The target is an anti-sigma-B factor antagonist from Pseudomonadota, or possibly one domain of that protein. Its site is mostly helical, combining hydrophobic side chains with polar and charged ones. The binder is a 63-residue minibinder that presents its first two helices to this surface. All structures and outcomes here are computed, so every effect on binding is a prediction, not a measurement.

Target sequence: MDISLHEDGARCAVALAGALDIYAAESLRAALLDALSRHAALDLDLSGVDEIDSAGLQVLMAAKALAGAEGGELTMRGHSPAVLEVLELTRLQGYFGDPVVELGAAAREGN

Starting binder, the initial working design: SEYKEKVKKFAKKFAKNLFKLKNTKEWRELVVKLLLEAIKEYGDEEAYKIMKEVIEEIIKKYQ

Folding the sequences together gives this model.
């Protein structure tokens, strides 16, 4: 899994590519926690995520909760088919809500 | 149903992975709470019961 950060003022764009599995989850957690320590707002691009397991999901859930708890935010966009399948199964579309609204509407109707 | 079997399989993996990742008890409790609240609010009652029962059973086993 590849993690690319692009800082743009107060926001940091984080592009993810590859498999978000148990091995990648620890590296992703470390990267997101570090980025949150330096930026109040993260924008995660999930378009390159071709696989995701429950460990990857746990990291995304915890990072989003932490961002909110610290007065910041973590938004997600570009949800790949693999990510959308897991969100539909777990009903976490509402929890991850921002930019998913355009894709999320289609996913809800396709459910 | 096929959906219920997928939920059960996912719940088992989710609970086991809680203990494979380097984390705290508070972190594990947070992600379980978030997952169960989401499926309770947006899913159906049977999916919620399956998810909750499987996760809680496995957490007891691993603690």
């Amino acid at each position: 899994m590849d993690i690319s950060l692009h800082e743009d003022g107060a926001r940091c764009a984080v592009a993810l590519a590859g498999a978000l599995d148990i091995y990648a989850a620890e590296s992703l957690r470390a990267a997101l926690l570090d980025a949150l320590s330096r930026h109040a707002a993260l924008d995660l691009d999930l378009s390159g995520v071709d696989e995701i397991d429950s460990a990857g999901l746990q990291v995304l859930m915890a990072a989003k909760a932490l961002a909110g708890a610290e007065g910041g935010e973590l938004t997600m966009r570009g949800h790949s088919p693999a990510v959308l399948e897991v969100l539909e199964l777990t009903r976490l579309q509402g929890y991850f809500g921002d930019p998913v609204v355009e894709l999320g509407a289609a996913a809800r109707e396709g459910n | 149903s096929e959906y219920k079997e997928k939920v059960k399989k996912f719940a088992k993996k989710f609970a086991k992975n809680l203990f494979k990742l380097k984390n705290t008890k508070e972190w594990r409790e947070l992600v379980v709470k978030l997952l169960l609240e989401a499926i309770k609010e947006y899913g159906d009652e049977e999916a919620y019961k399956i998810m909750k029962e499987v996760i809680e059973e496995i957490i007891k086993k691993y603690q």

## Trial 1

K6M ranks worse. Binder Lys6, on helix 1, only grazes target Glu85 and Leu89, and the variant cannot be placed reliably. Removing a positive charge near Glu85 may matter, but such faint contacts do not establish a cause.

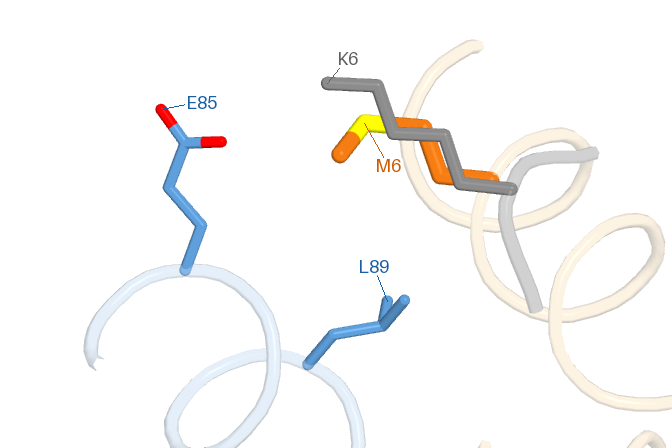
K6M beside target Glu85 and Leu89, with the old side chain gray, the new one orange and target residues blue. Each close-up shows one of several predicted models, with close polar atoms joined by dashes; the text follows the consensus of the predictions, so the two can differ.

## Trial 2

Together, L18Q and L35Y give a large predicted loss. Binder Leu18 rests against target Gln58, while Leu35, on helix 2, meets target Thr90 and Leu92. No dependable binding mode emerges. Added polarity at the first position or bulk at the second could be responsible.

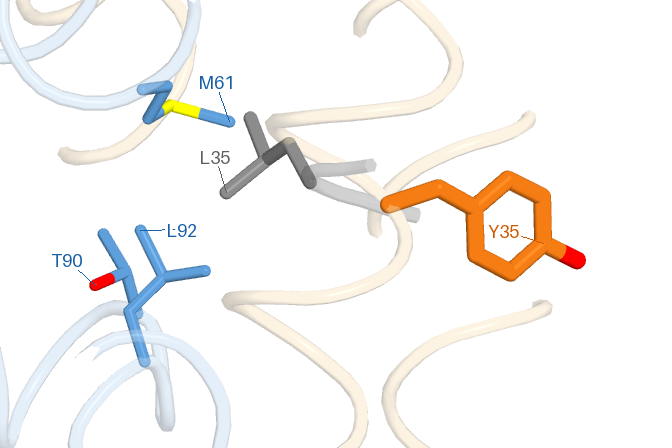
L35Y laid onto the earlier pose, with target Met61, Thr90 and Leu92.

## Trial 3

The pair Y42Q and G43Q underperforms in silico, and its placement is uncertain. Binder Tyr42 lies against target Gly94, and Gly43, in the following loop, skims target Arg91. The glutamines remove both an aromatic surface and glycine's backbone freedom, either of which might count.

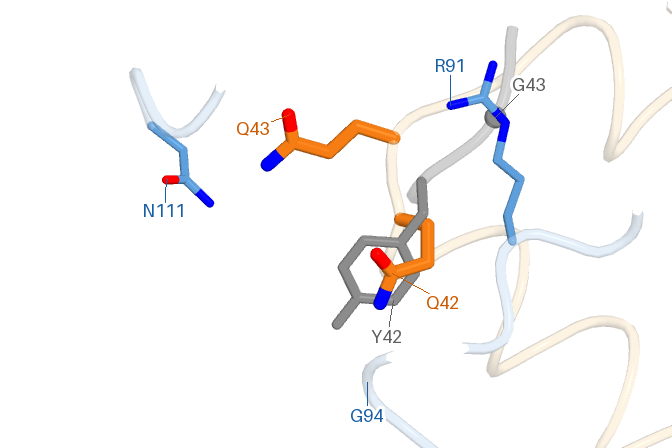
Y42Q and G43Q with target Arg91, Gly94 and Asn111.

## Trial 4

F14M with L34M is predicted to be strongly deleterious. Binder Phe14 sits against target Ser54, Gln58 and Met61, its backbone hydrogen-bonding to Gln58, while Leu34 contacts target Met61 and Tyr95. The variant has no convincing pose, suggesting that flexible methionines cannot replace both shapes merely by being hydrophobic.

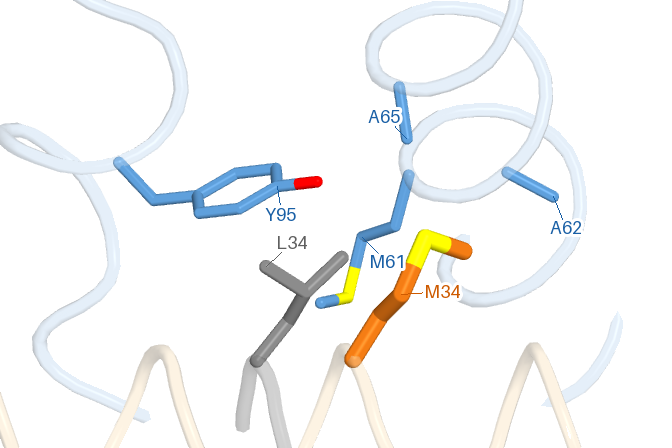
L34M with target Met61, Ala62, Ala65 and Tyr95.

## Trial 5

L18F ranks far worse. The binder's leucine lies against target Gln58, whereas the phenylalanine variant finds no reliable position. This single change preserves hydrophobicity, so size or shape is the likelier problem. Since the glutamine variant also fared poorly, leucine's particular fit may matter.

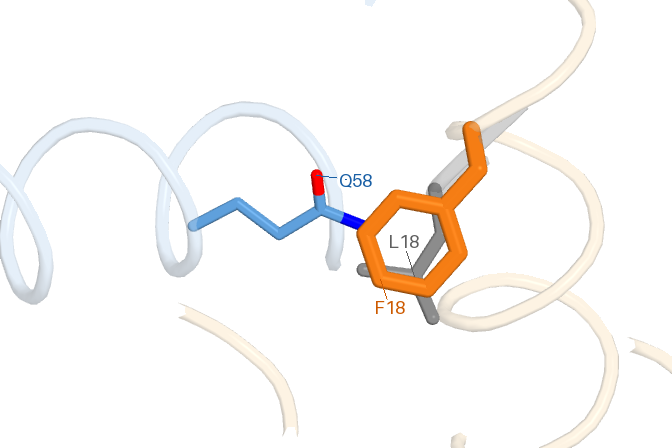
L18F beside target Gln58.

## Trial 6

Combining Y3D, F14Y, K22R and L34N is predicted to be very harmful, and leaves the complex poorly defined. Binder Tyr3 contacts target Leu89 and Arg91, hydrogen-bonding to the former's backbone and to the latter. Position 3 loses its ring, and polar groups enter positions 14 and 34 beside target Met61. Binder Lys22 only brushes target Glu26 and Arg29. No single change can be blamed.

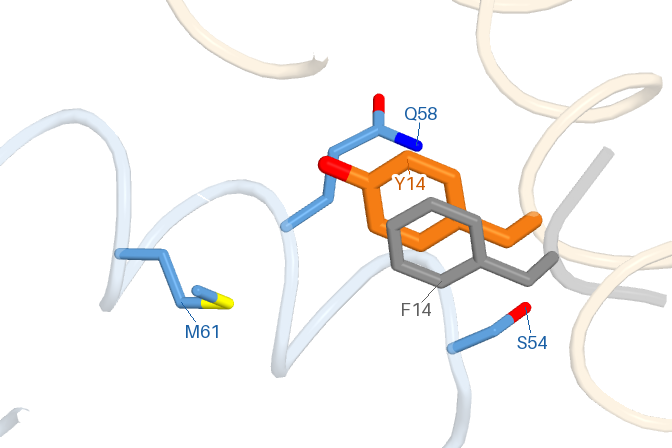
F14Y with target Ser54, Gln58 and Met61.

## Trial 7

L21I, N23E, L34F and A38S jointly produce a predicted loss. Binder Leu21 nestles against target Ile22, Ala55 and Gln58, Ala38 meets target Leu92, and Asn23 has no steady partner. Altered shapes at 21 and 34, or a hydroxyl beside Leu92, could disturb packing, but the variant's pose is too uncertain to tell.

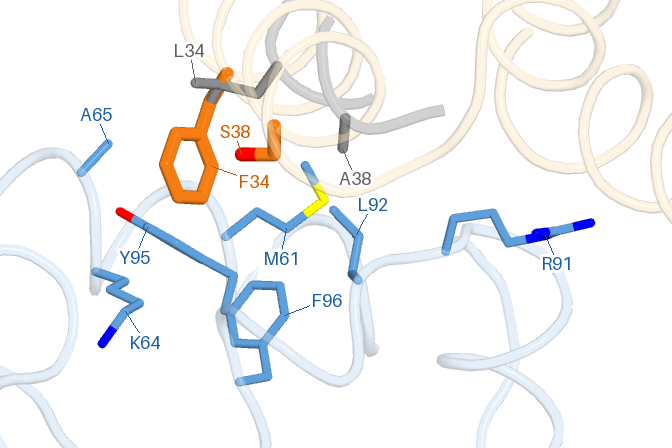
L34F and A38S with target residues including Met61, Leu92 and Tyr95.

## Trial 8

K6Q with A38G ranks worse. Binder Gln6 retains only a faint contact with target Leu89 and none with Glu85. Without alanine's methyl group, position 38 scarcely reaches target Leu92, and binder Leu35 also loses its packing there. Thinner coverage of Leu92, glycine's poor helix propensity and the lost charge are all plausible causes.

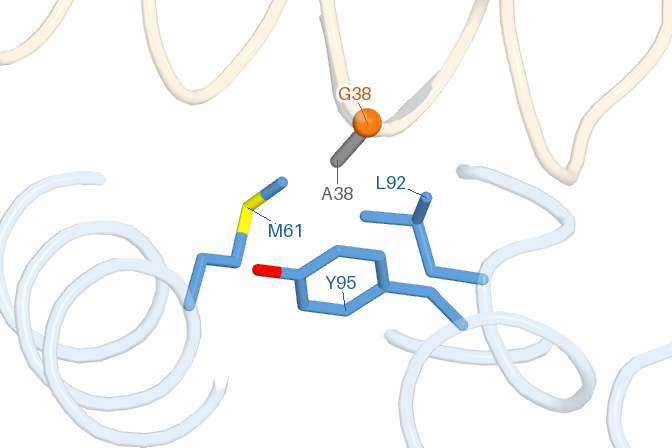
A38G with target Met61, Leu92 and Tyr95, the old binder laid onto the new pose.

## Trial 9

W27E outperforms the working design by a wide margin in silico. Binder Trp27, early in helix 2, lay against target Gln58 and Ala62, whereas the glutamate forms a salt bridge with target Arg29. Elsewhere, the backbone of binder Tyr42 gains a hydrogen bond to target Arg91, and binder Leu35 releases target Leu92. A complementary charge, relief from a bulky ring or both may explain the result. W27E is carried forward.

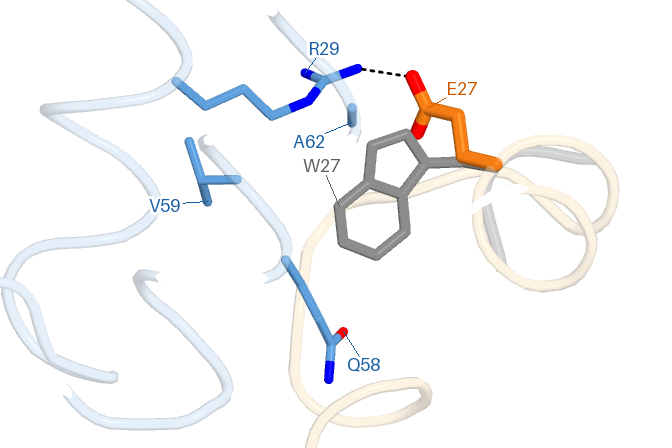
W27E with target Arg29, Gln58, Val59 and Ala62.

## Trial 10

F14N and I39L together bring a large predicted loss, with no trustworthy pose. Binder Ile39 only lightly contacts target Leu89, Thr90 and Arg91, and leucine is a conservative replacement. Suspicion therefore falls more on position 14, where a small amide replaces the ring against target Met61, although the pair does not separate the effects.

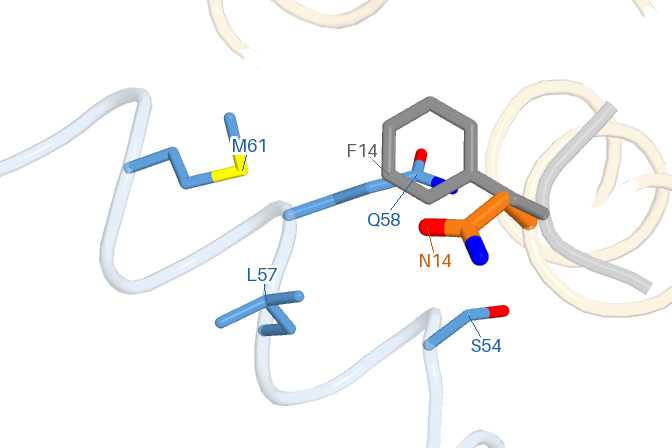
F14N laid onto the earlier pose, with target Ser54, Leu57, Gln58 and Met61.

## Trial 11

F14S is predicted to be highly deleterious. The serine hydrogen-bonds to target Ser54 but gives up Gln58 and Met61. The binder shifts: Lys6 and Val7 settle against target Leu89, Phe10 trades target Thr90 for Asp53, and Lys13 and Asn17 lose their hydrogen bonds to target Ser54. The phenyl ring appears to hold helix 1 in place, consistent with the poor showing of every variant that replaces it.

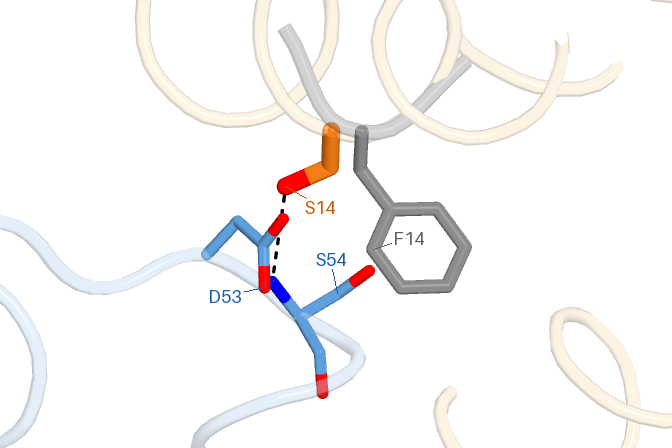
F14S with target Asp53 and Ser54, the old binder laid onto the new pose.

## Trial 12

K13N with L21A yields a predicted gain. Binder Asn13 keeps the backbone hydrogen bond to target Ser54 and adds another through its side chain. Ala21 gives up leucine's packing on target Ala55 and Gln58 and only grazes Ile22. Binder Lys22 now forms a salt bridge with target Glu26, Val31 moves from target Ala62 to Gln58, and Leu30 loosens from target Ala65. The extra hydrogen bond may help, or the smaller residue may let the adjacent loop settle. Both changes join the working design.

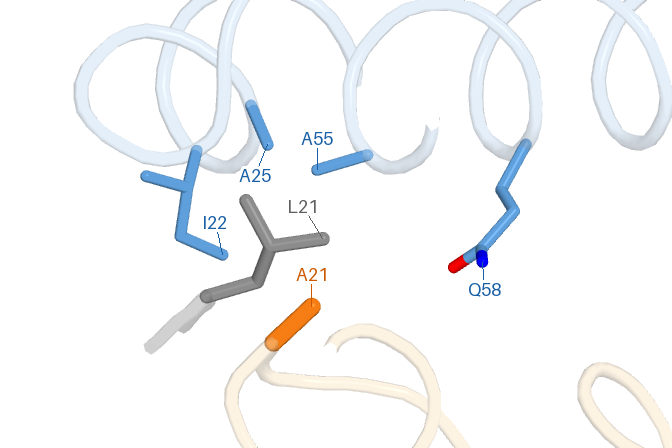
L21A with target Ile22, Ala25, Ala55 and Gln58.

## Trial 13

The combination of Y3T, K20L, L35A and E41Q ranks far worse and cannot be positioned with confidence. It shortens binder Tyr3 and Leu35, which contact target Leu89 and Thr90, respectively. Binder Lys20 hardly reaches target Ile22, and Glu41 has no steady contact, so reduced packing at 3 and 35 is the more obvious suspect.

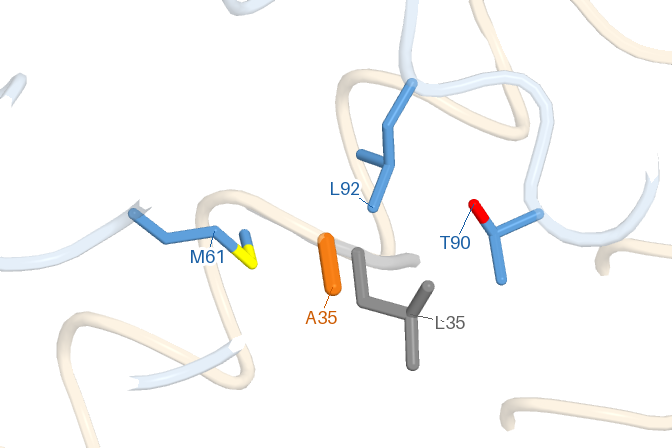
L35A with target Met61, Thr90 and Leu92.

## Trial 14

Y3F with F10V underperforms badly in silico, leaving the binding mode unresolved. Position 3 loses the hydroxyl available to bond with the backbone of target Leu89. Binder Phe10 spans target Ser54, Leu57, Leu89 and Thr90, a surface that valine is probably too short to cover.

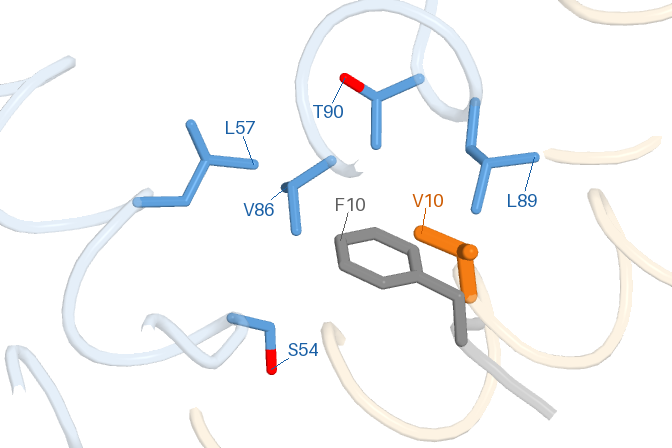
F10V with target Ser54, Leu57, Val86, Leu89 and Thr90.

## Trial 15

K22L, L30E, L35G and A38V are together predicted to be very harmful. Binder Leu22 contacts target Ile22, abandoning the Glu26 salt bridge and a backbone hydrogen bond to Arg29. Glu30 has no steady partner, Gly35 gives up target Thr90, and Val38 meets target Met61 instead of Leu92. In the shifted pose, binder Phe10 leaves target Leu57, Leu89 and Thr90 for Asp53 and Val86. The new contacts apparently do not compensate for those lost.

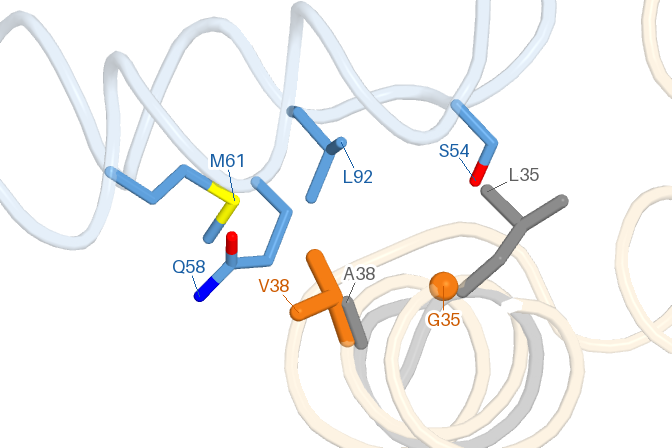
A38V and L35G with target Ser54, Gln58, Met61 and Leu92, the old binder laid onto the new pose.

## Trial 16

A large predicted loss follows F10E with N23D, and no credible pose is found. Binder Asn23 only skims target Arg29 and Gln58. The likelier cause is exchanging the ring of Phe10 for a charge beside target Leu57 and Leu89, although neither change is tested alone.

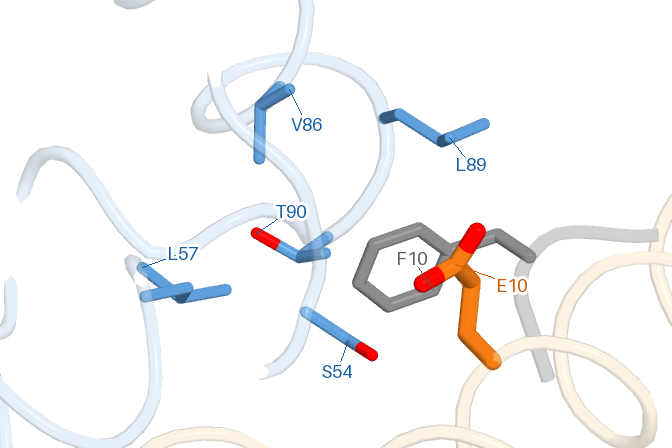
F10E with target Ser54, Leu57, Val86, Leu89 and Thr90.

## Trial 17

A38T with E41Y ranks worse. Binder Thr38 keeps target Leu92 and adds Arg91, while Met51 gains contact with target Thr90. Tyr41, like the glutamate before it, has no steady partner. These contacts do not explain the loss, though threonine's branching is generally unfavorable in helices.

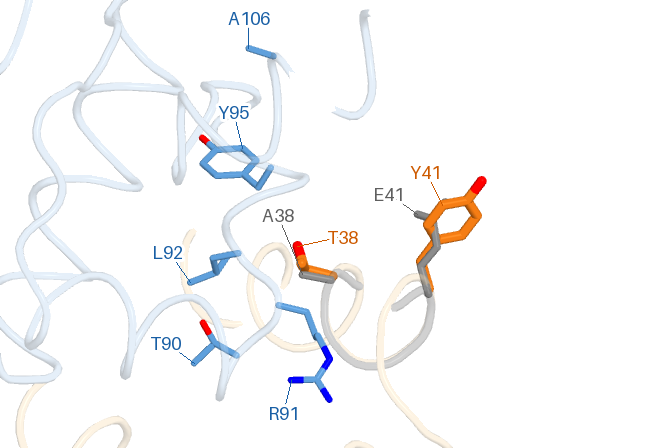
A38T and E41Y with target residues including Arg91, Leu92 and Tyr95.

## Trial 18

K20R, L30F, A38R and E41K are jointly predicted to be beneficial. Binder Arg20 lies against target Ile22, which lysine only grazed. Phe30 turns a faint contact with target Ala65 into packing on Ala65 and Tyr95. Arg38 retains target Leu92, lies along Arg91 and hydrogen-bonds to its backbone, while Lys41 has no steady contact. Binder Ala21, Asn23 and Leu34 also gain contacts with target Ala55, Gln58 and Leu92, respectively. Longer side chains plausibly extend the interface, but the credit cannot be divided. All four changes are kept.

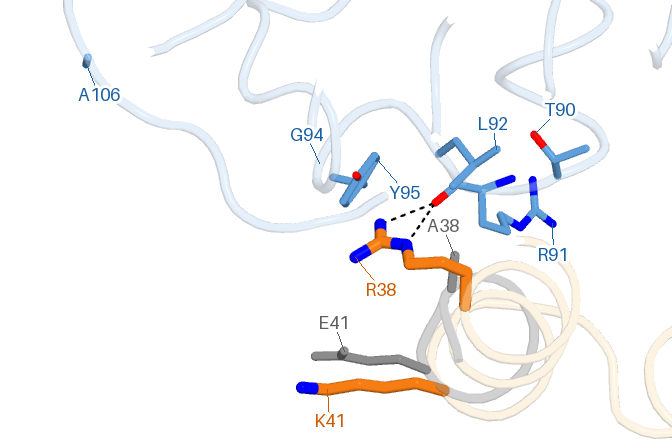
A38R and E41K with target residues including Arg91, Leu92 and Tyr95.

## The final design and the target's preferences

The best design overall carries K13N, K20R, L21A, W27E, L30F, A38R and E41K. It ranks far better than the start and has a confidently predicted interface.

Final binder: SEYKEKVKKFAKNFAKNLFRAKNTKEEREFVVKLLLERIKKYGDEEAYKIMKEVIEEIIKKYQ

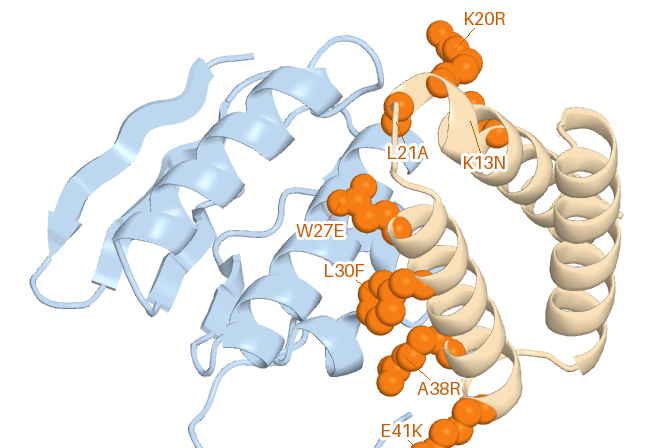
The final complex, with the target pale blue, the binder pale orange and side chains that differ from the start as orange spheres.

The predictions favor a hydrophobic center: binder Phe10 over target Leu57 and Leu89, Phe14 against Met61, Leu34 among Met61, Leu92 and Tyr95, and Leu35 against Thr90. They also favor keeping binder Leu18 and Lys6, the latter finally forming a salt bridge with target Glu85.

Around this center, they favor binder Asn13 and Asn17 hydrogen-bonding to target Ser54, and glutamate over tryptophan at 27. In the final model Glu27 rests against target Ala62, so its earlier salt bridge may not be the whole explanation. A small residue at 21, an aromatic at 30 and arginines at 20 and 38 also fit, but their support, like that for Asn13, comes only from combined changes.

The predictions argue against replacing Phe10 or Phe14, enlarging Leu18, or shrinking Leu35, with single-change evidence only at 14 and 18. They favor preserving the central packing over trading it for new polar contacts.